# Antibody mutations at the surface of a MarR regulator

The starting design is an antibody Fv modelled against a largely helical face of a MarR family transcriptional regulator from Coprobacillaceae.

Target sequence: MQENVKVMIDKVAVLRKVVGKYMMRNFKDMPLTGDQSRLLFVIKEHGHSQKEVAQYLHISDATLSVRIKRLEEAGYIIREQNPQDKRHSTVRLSKLGEEYLEICKDKMRHMEEVCSRGLTKEDHDAVLHMIDMIIKNMEDELKEEDDA

Starting design: VH: EVQLLESGGGLVQPGGSLRLSCAASGFTFSNYFMSWVRQAPGKGLEWVSSIIPNGAYTYYADSVKGRFTISRDNSKNTLYLQMNSLRAEDTAVYYCARDIYSDVRDGDDHMVWGQGTTVTVSS VL: QAVLTQPASLSASPGASASLTCTLRSGLRVRSYSIYWYQQKPGSPPQYLLRYKSDSDKQQGSGVPSRFSGSKDASANAGILLISGLQSEDEADYYCMISHLNKRVFGGGTKLTVL

Structure prediction before any mutation:
């Protein structure tokens, strides 16, 4: 039993390495960085308030402003002036930005399909449950050590 | 009605330079990506270059990168293509196109083509 | 490998249907792309026919007859232009196009002959 847990932990490390290598290879040709792509995702999902976007990403307003400007200059973001208050502009994705995200989503979907080959829903649910249990056991032990 | 009128084509020797112009009318020029697409004699269509509405960013096919420069003057509704270090394989009809991207939410999302201008690169 | 592959020629009889394919190279999946179709007659610039991404996201060009339609064959990784009720004026070159990231890519074109 305990030798099987050690083998499992070693296999999880291999899994992370293999998936990481796949991700690097399959996103290598994408013109935007991971941070830039994540910014497009957040803009699409969380509306167009720059303050909300900065809060979600846990970055300063100044950092966000620089990143938005660079994406706007490359044609991925469109800035729209608030007609009621010109100090409060909003941003949205351009059609180019929308299409870029769709390619990113497709790459993620494809990876998920590859990972799932030969696995059942029951297999997926069991692995998730097992991993959640191990995470909780280790988090509880760490909390006990902090409290001691 | 959208109209695109190319000019500036002609005969030029290898290594030479040529500047194409495209006068645009019938739409708000400054809202659209603009592109050049070329077609060699008896061959298919090849995208050459695109420029975003405000002119700040440009894209090029690998075959022309470093030799061609796309630009626009939104005050004159004019698109340009500066072609340097011309080669025989650059011989083609060059089409000006209003590209599929715009800042207009309900705008057309397909290319609209000019009539083309012929560039011949020959000794 | 070319990004988009089209057969060089296709022949069909008046009144029949023609199915023109536009195959994406491996590594690109047709489900993620709008496929644009253009018709070109000799001595003229290309003209827009239609765009197809899905049944809920498509556009017919102004004045383009409904006998022109777009679709996809996911198993073949291809966009398809269907022309039904072929007429002699449909004889032309047909190009597909996608936008891939920040570049536009054309297929090599198909010469449709109506016999």

All structures and binding outcomes here come from computer prediction, not measurement. Antibody residues are marked HC (heavy chain) or LC (light chain) and numbered sequentially along each chain; unmarked residues belong to the target.

CDR-H2 rests on the target's Glu73 and Ala74, while CDR-H3 reaches from Glu80 and Arg92 to the helix bearing Lys95. The light chain follows that helix past Asp106 and also covers the loop at Met30 and Pro31. Each mutant is compared with the parent sequence, meaning the best design so far.

## 1. HC Arg105→Trp

Would you agree that HC Arg105→Trp makes a better binder? The prediction disagrees: it binds worse.

This CDR-H3 arginine forms a salt bridge with Glu80 and lies against Arg92 despite their shared charge. The mutant cannot be placed reliably, so a poor fit for the bulky indole is only an inference.

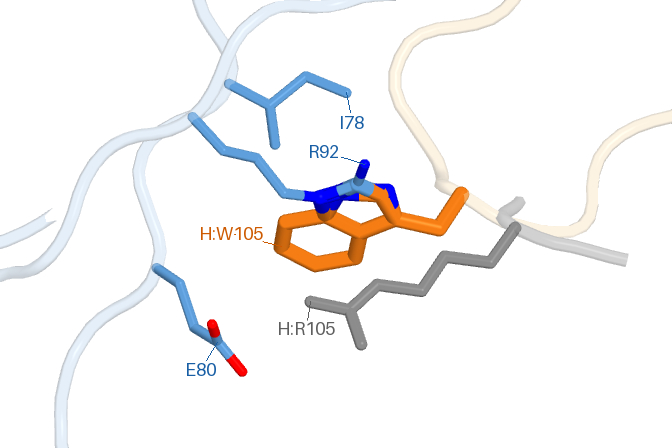
HC Arg105→Trp beside Ile78, Glu80 and Arg92, with the old side chain gray, the new one orange and target residues blue. Throughout, dashed lines are the polar contacts of just the one model drawn; some don't hold up in repeat predictions, and the text doesn't count them.

## 2. HC Tyr57→Phe / HC Tyr59→Phe / HC Tyr101→Arg / LC Lys53→Leu

How would you rate these four mutations together? They are most likely harmful to predicted binding.

In the parent sequence, HC Tyr57 rests on Glu73 and Ala74, HC Tyr59 hydrogen-bonds to the Ala74 backbone, HC Tyr101 hydrogen-bonds to Glu99, and LC Lys53 pairs with Glu102. Several polar groups disappear at once and the mutant's position is uncertain, so no single mutation can be blamed.

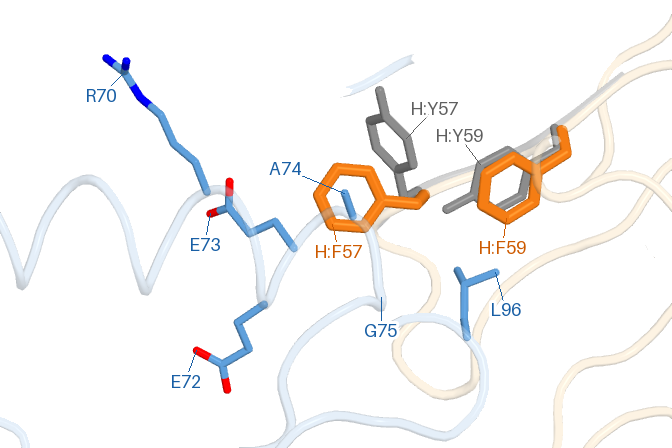
HC Tyr57→Phe / HC Tyr59→Phe, overlaid on the parent's pose near Glu73, Ala74 and Gly75.

## 3. LC Arg31→Trp

How would you characterise binding after LC Arg31→Trp? It is predicted to be impaired.

This CDR-L1 arginine bridges to Asp106 and Glu113 while lying against Arg109. Tryptophan has no charge to offer those acids, which may account for the loss, though no dependable structure emerges.

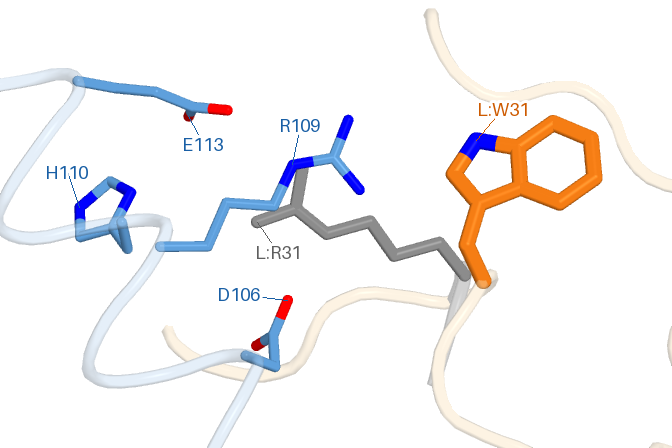
LC Arg31→Trp, overlaid on the parent's pose near Asp106, Arg109, His110 and Glu113.

## 4. HC Tyr101→Phe

If the antibody carried HC Tyr101→Phe, would binding strengthen? No, it is expected to weaken instead.

The CDR-H3 tyrosine lies across Lys95, Leu96 and Glu99 and hydrogen-bonds to Glu99. The mutant's contacts are unresolved, but phenylalanine lacks only the hydroxyl, suggesting that this group matters here.

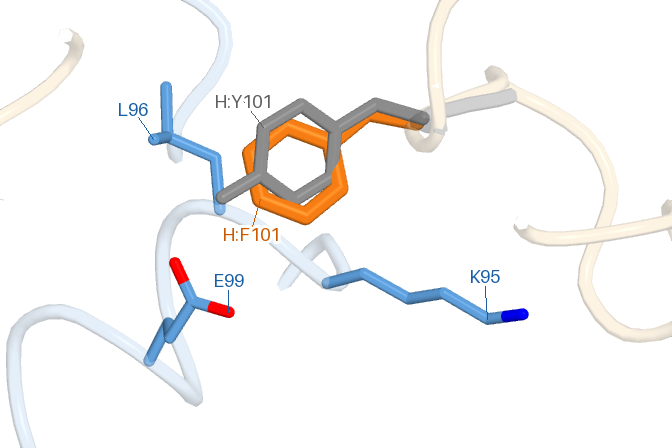
HC Tyr101→Phe with Lys95, Leu96 and Glu99.

## 5. LC Leu101→Asp

Would the LC Leu101→Asp mutant bind better or worse than the parent sequence? Worse, according to the prediction.

This CDR-L3 leucine nestles against Met30, Pro31 and Tyr100. Burying a carboxylate in that largely nonpolar patch is probably costly, and the mutant finds no convincing placement.

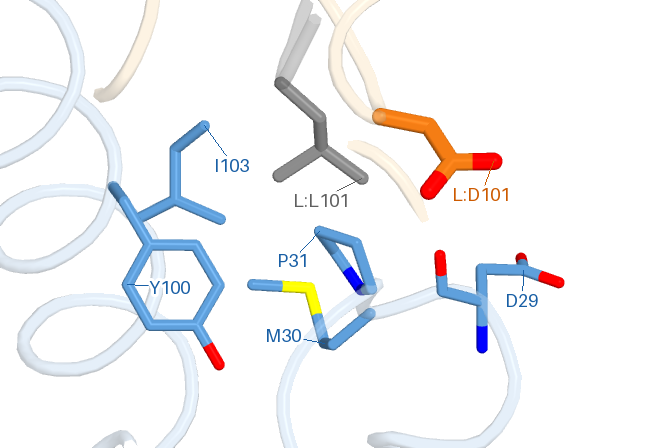
LC Leu101→Asp near Met30, Pro31, Tyr100 and Ile103.

## 6. HC Tyr101→Phe / HC Asp103→Ala / LC Tyr33→Ser / LC Leu101→Asn

Would this combination hurt the antibody's grip? Yes, it is predicted to hurt.

Besides removing the HC Tyr101 hydroxyl, it shrinks LC Tyr33, which covers Ile103, and makes LC Leu101 polar. HC Asp103 has a backbone hydrogen bond to Arg92, which alanine need not lose. With no trustworthy mutant structure, the effects cannot be separated.

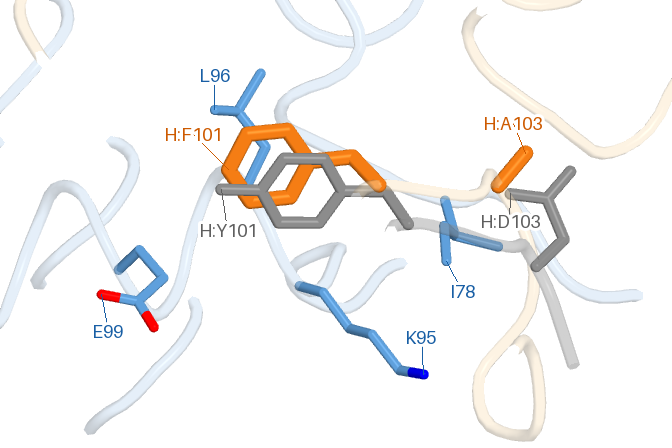
HC Tyr101→Phe / HC Asp103→Ala with Ile78, Lys95, Leu96 and Glu99.

## 7. HC Arg105→Pro

Is it fair to claim that HC Arg105→Pro improves on the parent sequence? No, its computed binding is worse.

Proline cannot keep the Glu80 salt bridge, and it restricts the CDR-H3 backbone. Either could matter in this particular parent, but the modelled complex is too uncertain to tell.

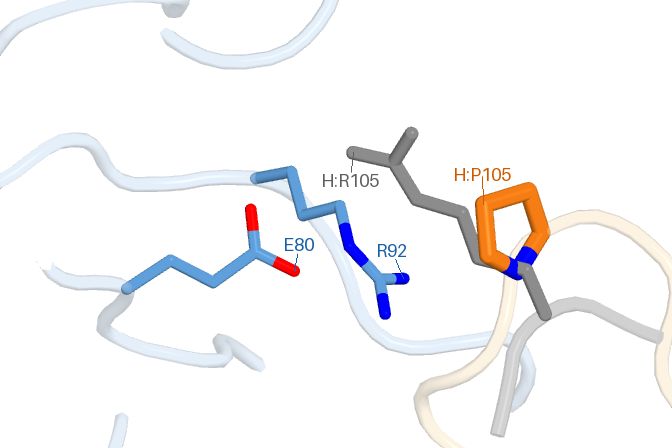
HC Arg105→Pro beside Glu80 and Arg92.

## 8. HC Tyr57→Gln

How does HC Tyr57→Gln rate as a modification? It is most likely beneficial to predicted binding, and the mutant becomes the parent sequence.

The CDR-H2 tyrosine touches Glu73 and Ala74, whereas glutamine keeps only Ala74. Elsewhere, Lys95 loses both its hydrogen bond with LC Tyr36 and its closeness to the like-charged LC Arg51. These mixed changes do not clearly explain the gain.

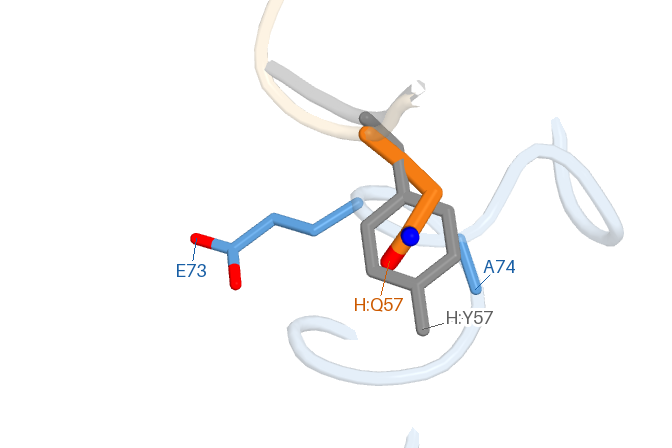
HC Tyr57→Gln with Glu73 and Ala74.

## 9. HC Gln57→Met

What becomes of binding with HC Gln57→Met? It is essentially unchanged in the prediction, so glutamine stays.

Both flexible side chains lean on Ala74, which suggests that the amide contributes little of its own.

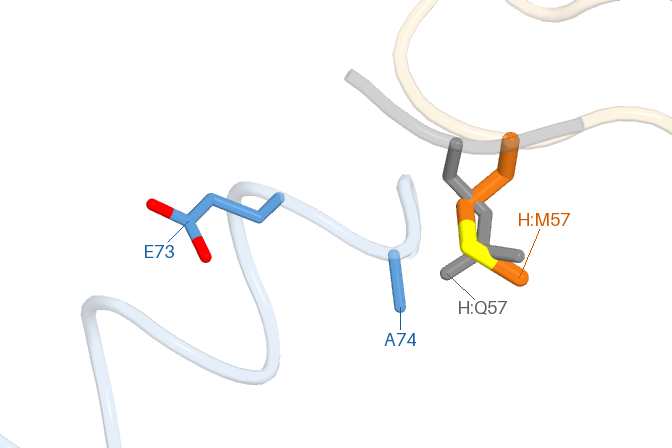
HC Gln57→Met with Glu73 and Ala74.

## 10. HC Ser102→Ile / HC Arg105→Gln / LC Ser32→Asn / LC Leu101→Val

With these four mutations, would binding get stronger? No, it is predicted to become far weaker.

In the parent sequence, HC Ser102 grazes Ile78, HC Arg105 pairs with Glu80, and LC Ser32 meets Asp106. LC Leu101 sits among Met30, Pro31, Tyr100 and Ile103, where valine may fall short. The mutant has no reliable docking, however, and any of the four could contribute.

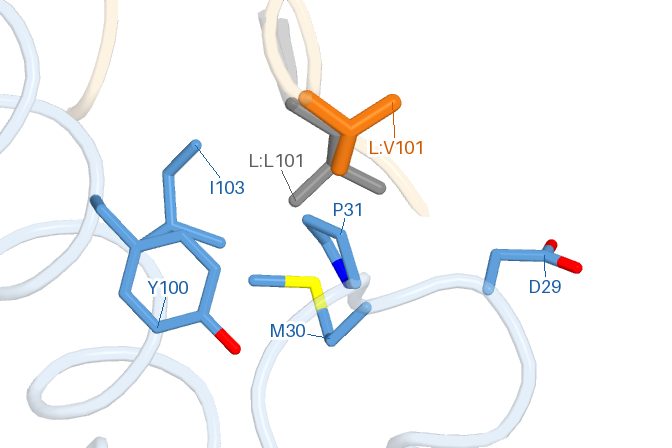
LC Leu101→Val near Met30, Pro31, Tyr100 and Ile103.

## 11. HC Ser102→Leu

Does the HC Ser102→Leu mutant bind better or worse? It is modelled to bind better and becomes the parent sequence.

Where serine only brushes Ile78, leucine rests on Ser94 and makes a main-chain hydrogen bond with the Lys95 backbone. HC Asp103 gains a salt bridge to Arg92, and HC Val104 meets Lys95. HC Tyr101 trades its Glu99 hydrogen bond and its packing against Lys95 and Leu96 for a backbone hydrogen bond to Lys95. The benefit may therefore come from reseating CDR-H3 as a whole.

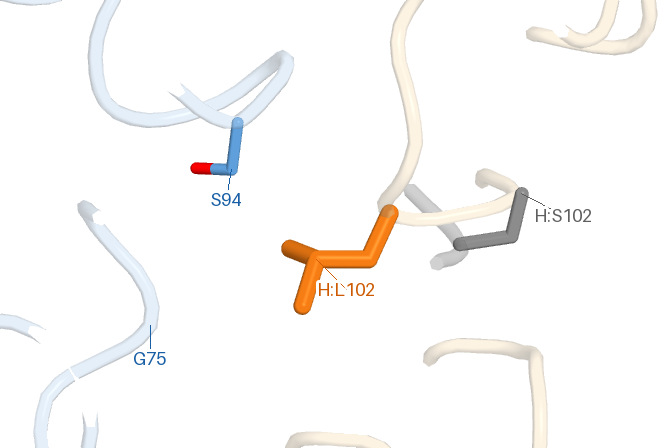
HC Ser102→Leu with Gly75 and Ser94.

## 12. HC Ile52→Thr / HC Gln57→Tyr / HC Leu102→Ser / LC Ser32→Leu

Would this set hurt how the antibody sticks? No, it is predicted to help, and all four mutations are carried forward.

HC Thr52 settles against Ala74, which isoleucine only skims, and neighbouring HC Phe33 now reaches Gly75. LC Leu32 extends serine's contact with Asp106 to Glu102, plausibly along the acids' aliphatic stems.

The other two mutations restore starting residues. HC Tyr57 regains Glu73 and HC Ser102 gives up Ser94, while HC Tyr101 lies on Lys95 and Leu96 again and HC Asp103 loses its salt bridge. No mutation can be credited individually.

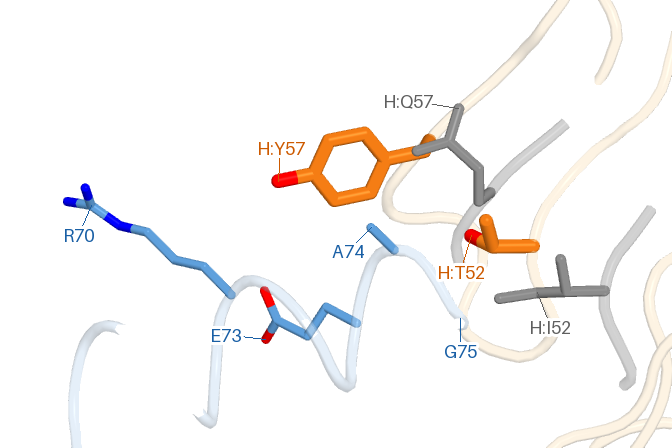
HC Gln57→Tyr / HC Ile52→Thr with Arg70, Glu73, Ala74 and Gly75.

## 13. HC Tyr57→Asp

Do you agree that HC Tyr57→Asp gives a better binder than the parent sequence? The prediction says otherwise: it binds worse.

Aspartate keeps Ala74 and gains a salt bridge with Arg70, but loses contact with Glu73. The new ion pair may not repay the cost of desolvating a carboxylate near that glutamate.

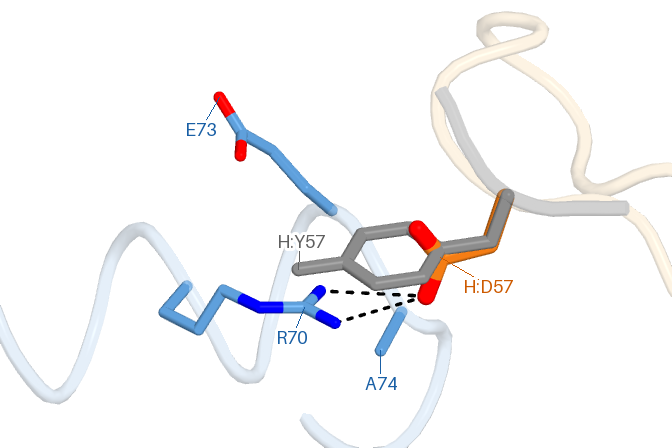
HC Tyr57→Asp with Arg70, Glu73 and Ala74.

## 14. HC Arg105→Asn

How would you rate HC Arg105→Asn? It is most likely neutral for predicted binding, and arginine is retained.

Asparagine stays against Arg92 and replaces the salt bridge with hydrogen bonds to Glu80 and Arg92. Lost attraction and relieved repulsion may roughly cancel.

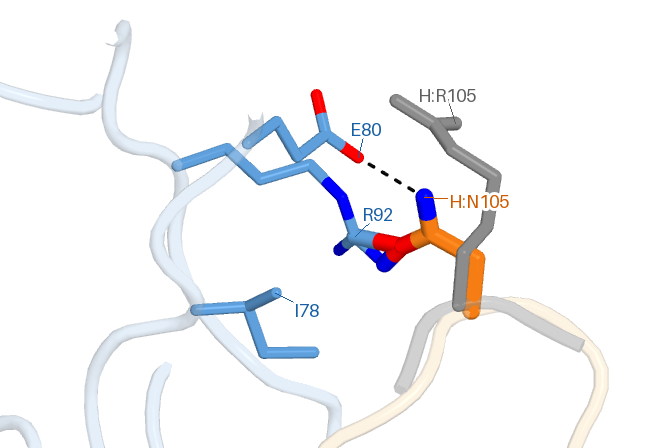
HC Arg105→Asn with Ile78, Glu80 and Arg92.

## 15. HC Arg105→Pro

How would you describe the effect of HC Arg105→Pro on the current parent sequence? Computed binding is about unchanged, and the parent stays.

Proline loses the Glu80 bridge but still touches Arg92. The same mutation is unfavourable in the starting design, so added support elsewhere may make the arginine dispensable.

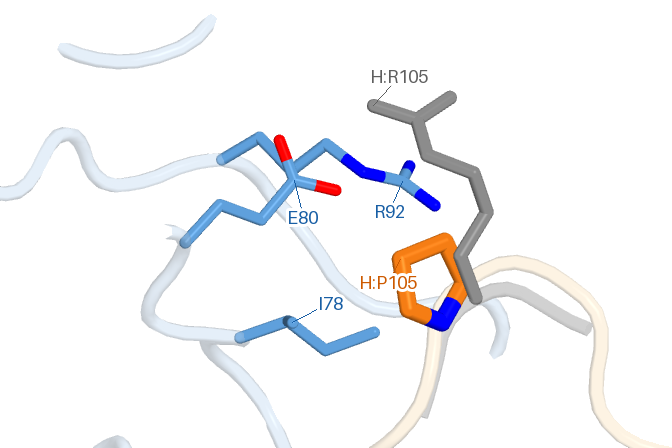
HC Arg105→Pro with Ile78, Glu80 and Arg92.

## 16. HC Arg105→Lys

If the antibody carried HC Arg105→Lys, would it bind more strongly? No, binding is expected to stay about the same, so arginine remains.

Lysine keeps the positive charge, yet misses Glu80 and hardly reaches Arg92. This parent apparently depends little on either contact.

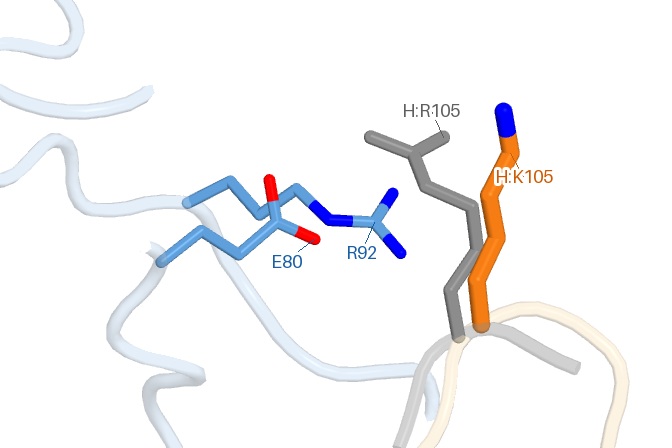
HC Arg105→Lys with Glu80 and Arg92.

## What the target wants

The best design overall is mutant 12: VH: EVQLLESGGGLVQPGGSLRLSCAASGFTFSNYFMSWVRQAPGKGLEWVSSITPNGAYTYYADSVKGRFTISRDNSKNTLYLQMNSLRAEDTAVYYCARDIYSDVRDGDDHMVWGQGTTVTVSS VL: QAVLTQPASLSASPGASASLTCTLRSGLRVRLYSIYWYQQKPGSPPQYLLRYKSDSDKQQGSGVPSRFSGSKDASANAGILLISGLQSEDEADYYCMISHLNKRVFGGGTKLTVL

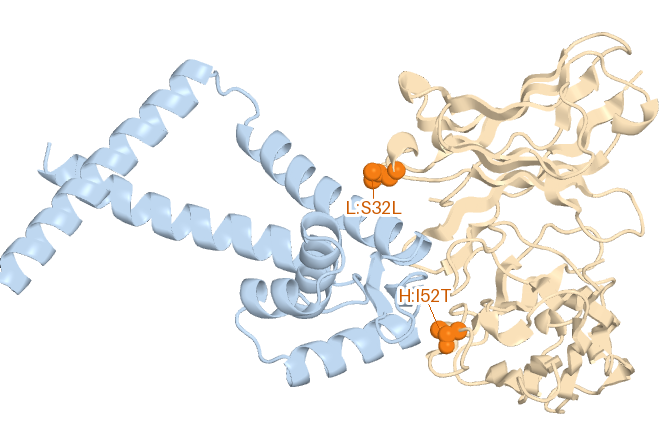
The whole final complex, with the target pale blue, the antibody pale orange and side chains that differ from the start as orange spheres.

This design differs from the start only by HC Ile52→Thr / LC Ser32→Leu, yet its predicted binding is far better. Confidence in the modelled interface is moderate.

The predictions favor that pair together: a compact threonine at HC 52 beside Ala74, and a leucine at LC 32 across Glu102 and Asp106. Single mutations in the starting design support tyrosine with its hydroxyl at HC 101 for Glu99, nonpolar leucine at LC 101 for the Met30 patch, and positive arginine at LC 31 near Asp106. HC Asp109 and LC Lys53 supply further charge pairing, with Lys95 and Glu102 respectively, though neither is tested alone.

HC 57 accepts uncharged tyrosine, glutamine or methionine against Ala74. HC 105 tolerates asparagine, proline or lysine in the final design, although proline and tryptophan fare poorly in the starting one. The predictions argue against aspartate at HC 57 or LC 101, tryptophan at LC 31, and phenylalanine at HC 101.